Reshaping a nanobody interface against a DUF5615 protein

The target is a bacterial DUF5615 domain-containing protein, and the sequence used here may be just one domain of it: MKIKLDENVDHRLIDFFAAARHDVETVEQEKMSGADDIDLYRRCVEEKRTLVTFDKDFSNPLRYSPSDTRGIIVMRGHNNRFATMRLLVETLIVALENEDPCGRLWIIDPGRLRVHEE

The binder is a nanobody, a single antibody variable domain, which starts as: QVQLVESGGGLVQAGGSLRLSCAASGNDSKMYPMGWYRQTPGSQRELVATILINRRRNAGNTNYVDSVKGRFTISGDNAKNTVYLQMSSLKPEDTAVYYCNLIFWDSRRREMQGYWGQGTQVTVSS

Structure prediction before any mutation:
């Protein structure tokens, strides 16, 4: 799957996606603003990439409609520790073996993943 | 329906060992995360260790929080549908209720579903 990862994350997390045979592009960012978010969203639509992000602002379907995308996936950890982020990534990889997120918003917490219904 | 049965908790002196078990039933997924969390009163449940179960292998990828690395070992036995947490060099700060968790793809709901055990108390005295 073609993925756009919008956070500058530990490269070990990127390797888990690559090991599962996903094509990952990353965005190096020191700071995000609302204008930067909309540009990232539009880039994902144009490039036909699933957006994977830790930024909960992308979980607002009124601002970032998932229906025009290859999917929007919001990861919500209680902390940014590597073990927590790894669990979120592994949960996503398992879900992607079962379902294409195209046109949908997925929200992943530690211990579950849910699909947002509009 | 997925069911999780935890066992192995108890009272132990600092430096001691315990082995927690979590027997799972009702899940026929090929690959799924399973693991242990712990909780103290007044705090949120925190991650301890996970294993990515693969039914074609007895060993899976393991993941530990830094505070337990080198002291705790998570492992699985696919034949028994059971995950273990071997806890060694236990410290008073390891005192908590330990919960087993399993996440699997629910094809009817088209999402990953999380299931939790009832919890087992681990108490480490100094």
């Amino acid at each position: 799957m073609k993925i756009k990862l919008d956070e500058n994350v530990d490269h070990r997390l990127i390797d888990f996606f690559a090991a599962a045979r996903h094509d990952v592009e990353t965005v190096e960012q020191e700071k995000m603003s609302g204008a930067d978010d909309i540009d990232l969203y539009r880039r994902c639509v144009e490039e036909k990439r699933t957006l994977v992000t830790f930024d909960k602002d992308f979980s607002n379907p009124l601002r970032y409609s998932p229906s025009d995308t290859r999917g929007i996936i919001v990861m919500r950890g209680h902390n940014n520790r590597f073990a927590t982020m790894r669990l979120l990534v592994e949960t996503l990889i398992v879900a992607l073996e079962n379902e294409d997120p195209c046109g949908r918003l997925w929200i992943i917490d530690p211990g579950r993943l849910r699909v947002h219904e509009e | 329906q997925v069911q999780l049965v935890e066992s192995g908790g108890g009272l132990v002196q600092a430096g001691g060992s315990l082995r927690l078990s979590c027997a799972a039933s009702g899940n026929d997924s090929k690959m799924y995360p399973m693991g242990w969390y712990r909780q103290t009163p007044g705090s949120q449940r925190e991650l301890v260790a996970t294993i990515l179960i693969n039914r074609r292998r007895n060993a899976g990828n393991t993941n530990y929080v830094d505070s337990v690395k080198g002291r705790f070992t998570i492992s699985g036995d696919n034949a028994k549908n059971t995950v273990y947490l071997q806890m060694s060099s236990l410290k008073p700060e390891d005192t908590a209720v330990y919960y087993c968790n399993l996440i699997f793809w629910d094809s009817r709901r088209r999402e990953m579903q999380g299931y939790w055990g009832q919890g087992t108390q681990v108490t480490v005295s100094s």

The site spans two kinds of surface. One is a helix running through target A83, R86, L87, T91, V94, A95 and N98, with E99 in the loop just beyond. The other is a strand carrying target L113, R114 and V115, approached by a loop at G111. Numbering is sequential along each chain and follows no antibody scheme. All structures and outcomes here are computed rather than measured, reflecting how a model judges each variant's interface.

In the starting design, binder L47, T50, T62 and N63 meet the early part of the helix, and M31, in the binding loop CDR1, rests on target V94. The binder's CDR3 loop reaches both helix and strand through I103, W105, R110, E111 and M112. Each trial modifies the best design so far, called the reference, and is compared with it.

Let's talk about I103L and Q113R, made together. They leave predicted binding about the same. Binder L103 lies against target T91 and G111 just as the isoleucine does, and binder position 113 has no lasting contact as either glutamine or arginine. The starting design remains the reference.

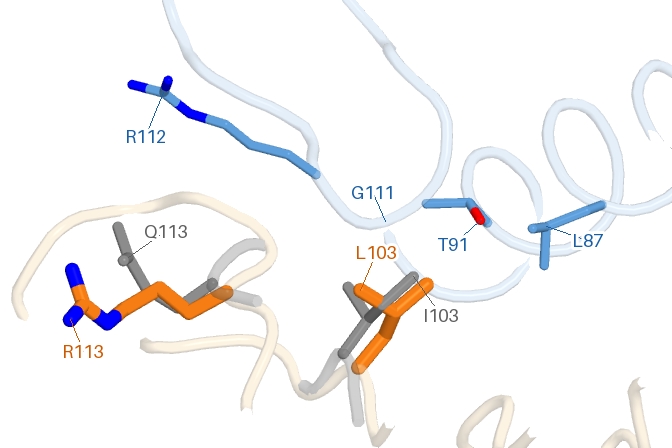
I103L and Q113R near target L87, T91, G111 and R112, with old side chains in gray, new ones in orange and target residues in blue. Dashes in these pictures mark polar contacts in a single prediction; the text follows the consensus of the predictions, so the two can differ.

With R110P, the binder is predicted to hold the target about as tightly. Binder R110 forms a salt bridge with target E99 but also sits near the positive target R104. Proline gives up both and only grazes target V115, so the lost attraction and relieved repulsion may offset each other. Binder N101 also gains target G111, while binder M112 loses target T91. The change is not kept.

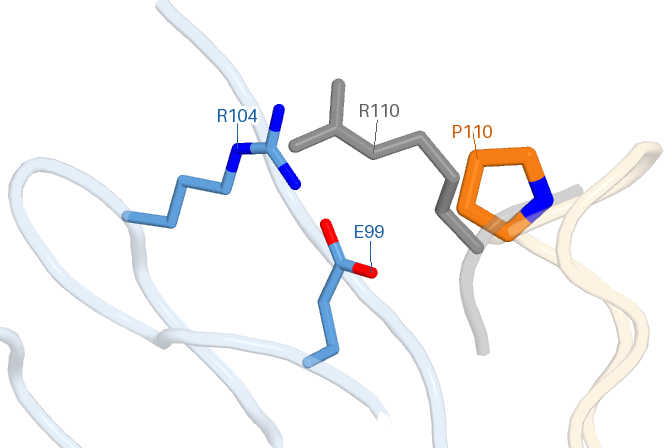
R110P with target E99 and R104.

If M31I and W105Q are made, predicted binding is far poorer. In the reference, binder M31 touches target V94, and binder W105 spreads over target A95, N98 and E99. The variant cannot be placed reliably, so there are no new contacts to read. Trading a broad aromatic ring for a smaller polar group is a plausible cause, but the pair does not isolate it. Both changes are dropped.

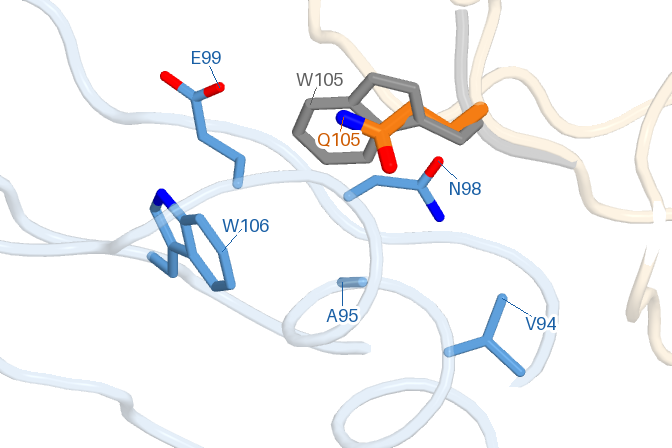
W105Q, with the variant laid onto the earlier design's pose, near target V94, A95, N98, E99 and W106.

The note on P33I with M34T reads: probably a better binder, by prediction. In CDR1, binder P33 only brushes target L87, T91 and V94, whereas I33 settles against all three and E90. Binder M31 also reaches target E97. A branched hydrocarbon plausibly fills the space over the helix better than proline does. Binder position 34 has no stable contact before or after, though an indirect contribution cannot be excluded. Both changes enter the new reference.

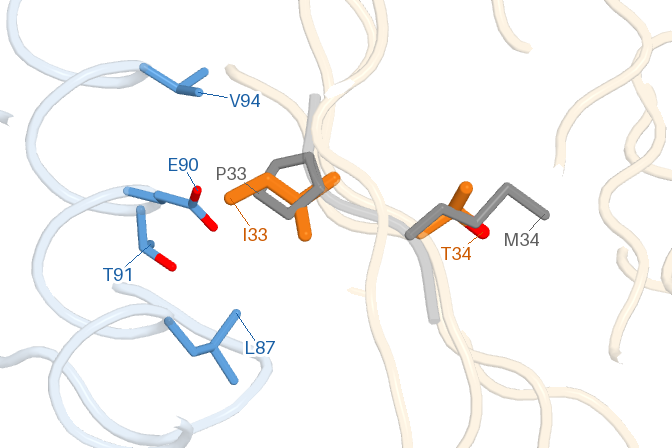
P33I and M34T with target L87, E90, T91 and V94.

Let's talk about I103L on its own. It makes no real difference to predicted binding. The leucine keeps the contacts with target T91 and G111 and adds target R112, a reminder that an extra contact need not bring a benefit. The reference keeps I103.

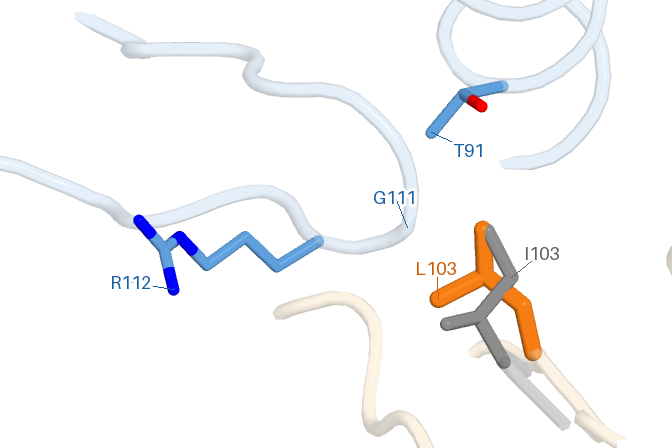
I103L with target T91, G111 and R112.

With I103E, the binder appears in the model to bind less tightly. The glutamate does not maintain the isoleucine's contacts with target T91 and G111, and the nanobody takes up a different pose. Burying a charge without a partner is costly, which may explain why this spot accepts leucine but not glutamate. The change is discarded.

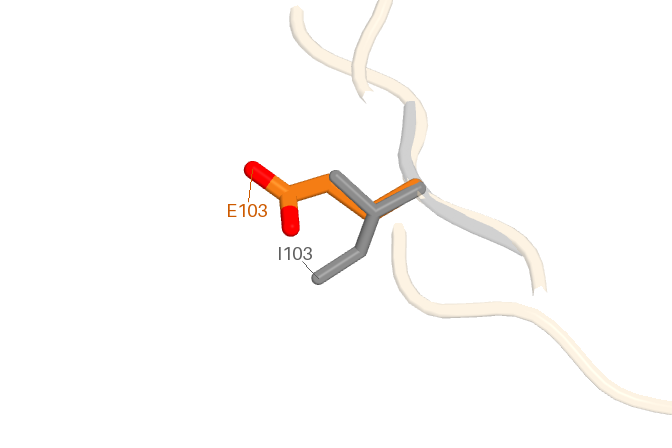
I103E, with the old binder laid onto the new pose and no target residue near enough to draw.

If W105L and E111Y are made, binding is expected to be much poorer. Binder L105 still meets target A95, N98 and E99, but misses target W106, which the tryptophan reaches in this reference. Binder E111 hydrogen-bonds to the backbone of target V115, while Y111 merely skims that residue. Either the smaller packing surface or the missing bond could be responsible, and neither change is kept.

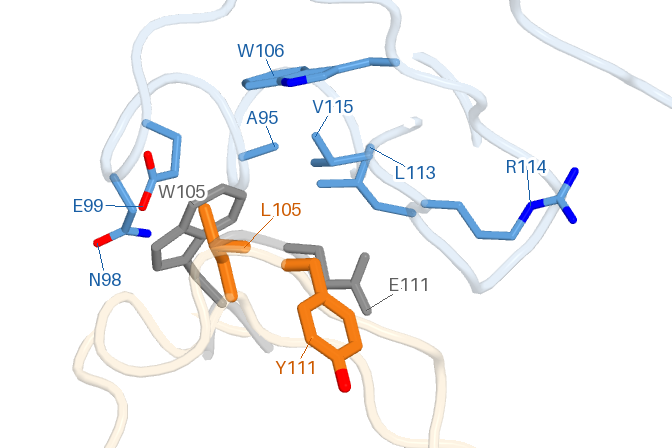
W105L and E111Y with target A95, N98, E99, W106 and L113 to V115.

For R110I with M112R, the prediction is a much worse binder. Binder M112 normally nestles among target T91, V94, A95 and L113. The arginine keeps only L113 of these and forms a salt bridge with target E99, which binder I110 has left for target E117. Binder W105 gains target L113 but loses W106, binder E111 loses its bond to target V115, and binder R57 approaches the like-charged target R21. A relocated salt bridge seems a poor substitute for packing between helix and strand. The reference stands.

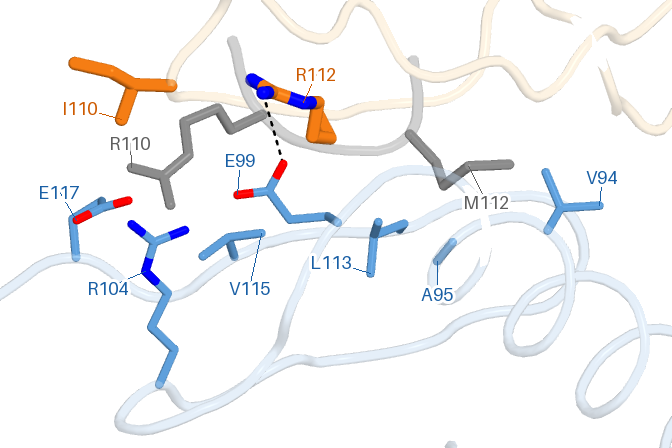
R110I and M112R with target V94, A95, E99, R104, L113, V115 and E117.

Let's talk about M31K. It helps predicted binding. Binder M31 lies against target V94 and E97; the lysine gives up V94, stays against E97 and forms a salt bridge with it. Lysine offers a long hydrocarbon stem with a positive tip, which probably suits this acidic neighbor. Elsewhere, binder Y37 gains target P110, binder I33 loses target L87 and V94, and binder L52 loses target E90. Despite those losses, this variant becomes the reference.

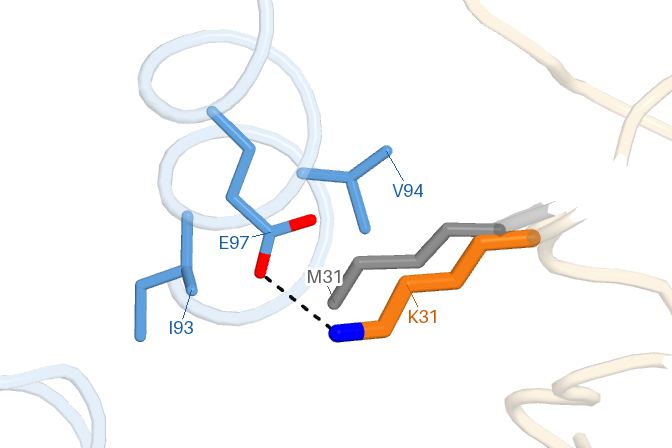
M31K with target I93, V94 and E97.

With M112L, the binder is predicted to bind less tightly. Leucine retains target T91 and L113 but loses V94, A95 and the backbone-to-backbone hydrogen bond with L113. Next door, binder E111 stops resting on target L113 and R114. Both methionine and leucine are hydrophobic, so shape is the likely issue: the unbranched, flexible methionine may reach where leucine cannot. M112 stays.

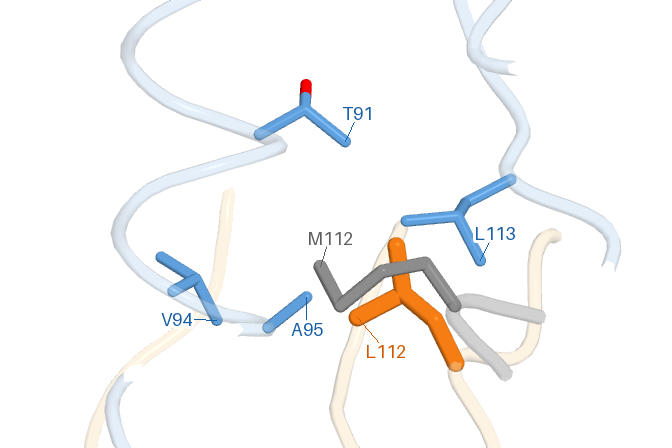
M112L with target T91, V94, A95 and L113.

If I103L is made on this newer reference, predicted binding is comparable. Leucine again adds target R112 to the existing T91 and G111 contacts, while binder T50 slips off target L87. The two isomers look interchangeable here, and I103 is retained.

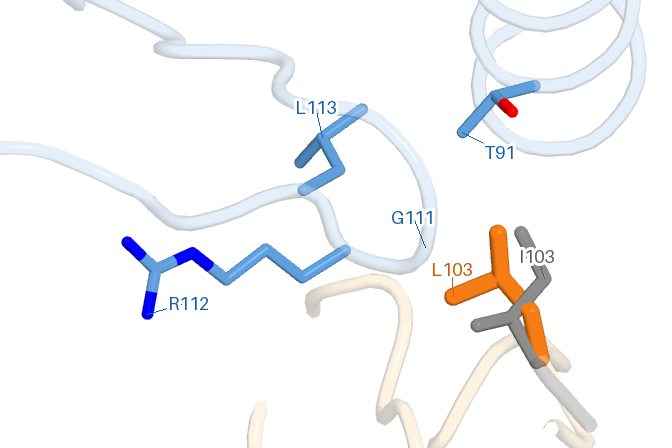
I103L with target T91, G111, R112 and L113.

The note on N54D reads: probably neutral for modelled binding. This binder CDR2 position has no persistent contact as either asparagine or aspartate, so the new negative charge presumably has little to act on. The reference is unchanged.

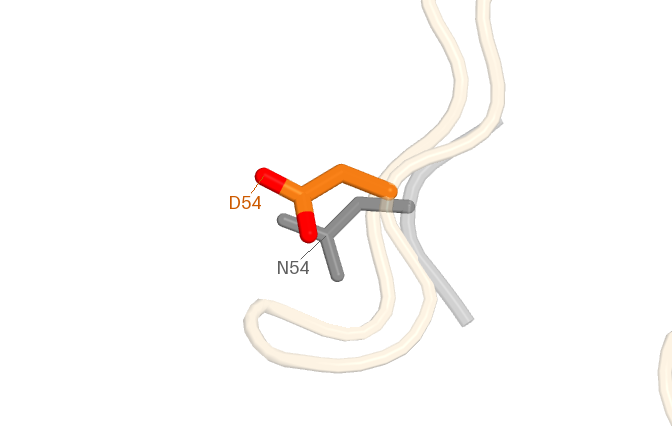
N54D, with no target residue near enough to draw.

Let's talk about G114S. It leaves predicted binding about where it is. Binder G114 scarcely meets target G111, whereas serine hydrogen-bonds to its backbone. However, binder E111 loses its packing against target L113 and R114, and binder M112 loses target T91. The gain and the losses may cancel, and the change is not carried forward.

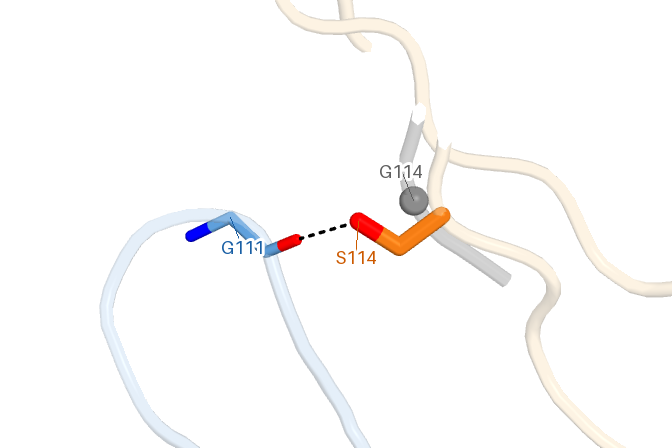
G114S with target G111.

With W105S and R110D, the binder is expected to bind far less tightly. In the reference, binder W105 covers target A95, N98, E99 and W106, and binder R110 pairs with target E99. The model finds no trustworthy placement for the variant. Serine removes the large ring, and aspartate could repel E99, but their separate effects are unknown. Both are dropped.

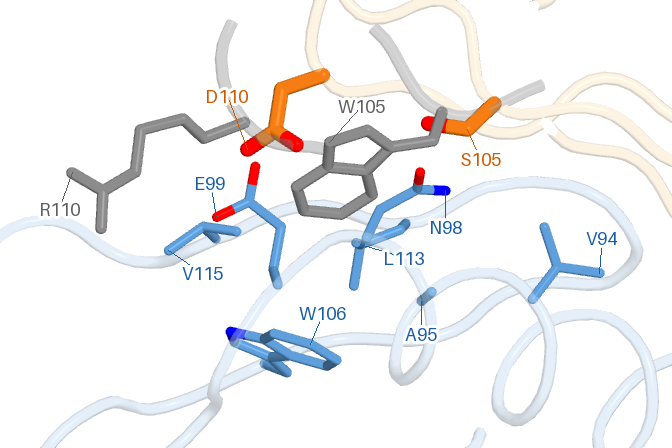
W105S and R110D with target V94, A95, N98, E99, W106, L113 and V115.

If L52F and M112G are made, predicted binding is poorer. Glycine has no side chain to set among target T91, V94 and A95, and it keeps only a glancing contact with L113, without the backbone bond. Binder E111 again loses its packing against target L113 and R114. There are gains: binder F52 presses on target V94, which L52 only brushes, binder I33 regains V94, and binder N101 touches and hydrogen-bonds to target G111. These apparently cannot make up for the missing methionine, although the two changes are not separated. Neither is kept.

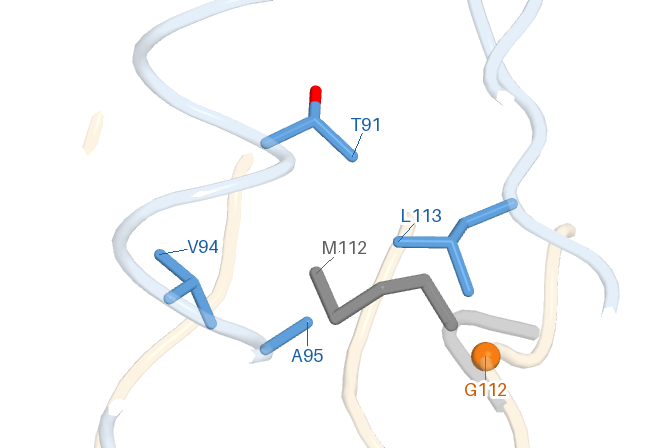
M112G with target T91, V94, A95 and L113.

For T50Y, the prediction is a neutral change. Binder T50 touches only target L87, while tyrosine lies against target R86, L87 and E90, hydrogen-bonding to R86, E90 and the backbone of L87. Binder N63 trades its bond to the target A83 backbone for one to R86. The contacts do not explain why this richer network brings no benefit. The reference keeps T50.

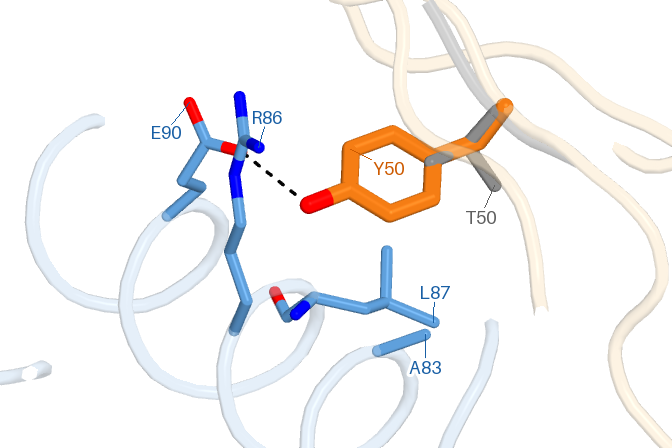
T50Y with target A83, R86, L87 and E90.

Let's talk about I33F. It hurts predicted binding badly. Binder I33 sits on target E90 and T91, and with phenylalanine no dependable pose emerges. Since the compact proline and the isoleucine both fit here, the rigid ring may simply be too large for the space against the helix. I33 stays.

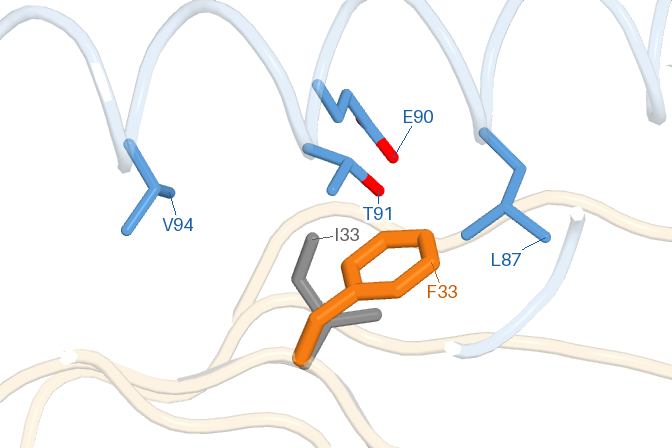
I33F, with the variant laid onto the earlier design's pose, near target L87, E90, T91 and V94.

With K30S, the binder appears in the model to bind about as tightly. Although binder position 30 adjoins K31, neither lysine nor serine there engages the target consistently. The change is not adopted.

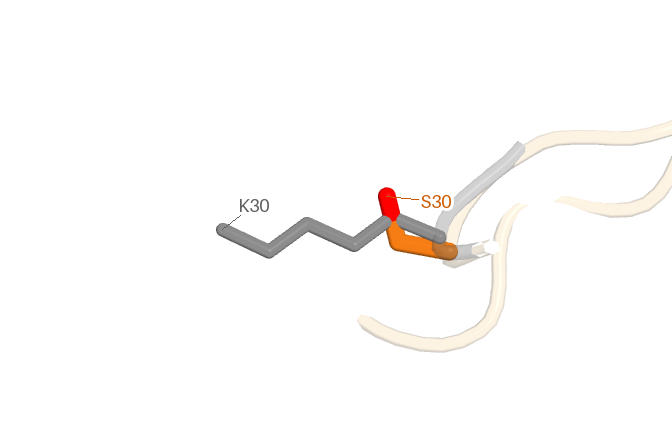
K30S, with no target residue near enough to draw.

The best design overall carries M31K, P33I and M34T, all in CDR1. It is predicted to bind far better than the starting design, and its interface is modelled with confidence. Its sequence is: QVQLVESGGGLVQAGGSLRLSCAASGNDSKKYITGWYRQTPGSQRELVATILINRRRNAGNTNYVDSVKGRFTISGDNAKNTVYLQMSSLKPEDTAVYYCNLIFWDSRRREMQGYWGQGTQVTVSS

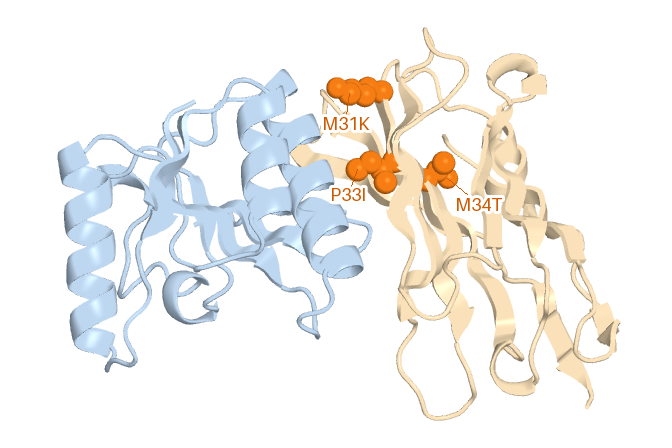
The whole final complex, with the target in pale blue, the binder in pale orange and the side chains that differ from the start as orange spheres.

Along the target helix, the predictions favor a positive side chain at binder position 31 to pair with target E97, and a medium-sized aliphatic one at binder 33 against target E90 and T91, bearing in mind that I33 arrives together with T34. Binder L47, T50, T62 and N63 cover target A83, R86 and L87, and binder Y37 meets target P110 and G111. Of these supporting positions only 50 is varied, and it tolerates tyrosine.

In the binder's CDR3, the predictions favor isoleucine or leucine at 103 and methionine at 112, bridging helix and strand with a backbone bond to target L113. They also support keeping binder W105 over the end of the helix and binder E111 bonded to the target V115 backbone, though that evidence comes from paired changes. Binder positions 30, 54, 113 and 114 tolerate the changes tried without gain, as 110 does with proline. The changes to avoid in the binder are a bulky ring at 33, a negative charge at 103, a branched, charged or absent side chain at 112, and probably a smaller residue at 105.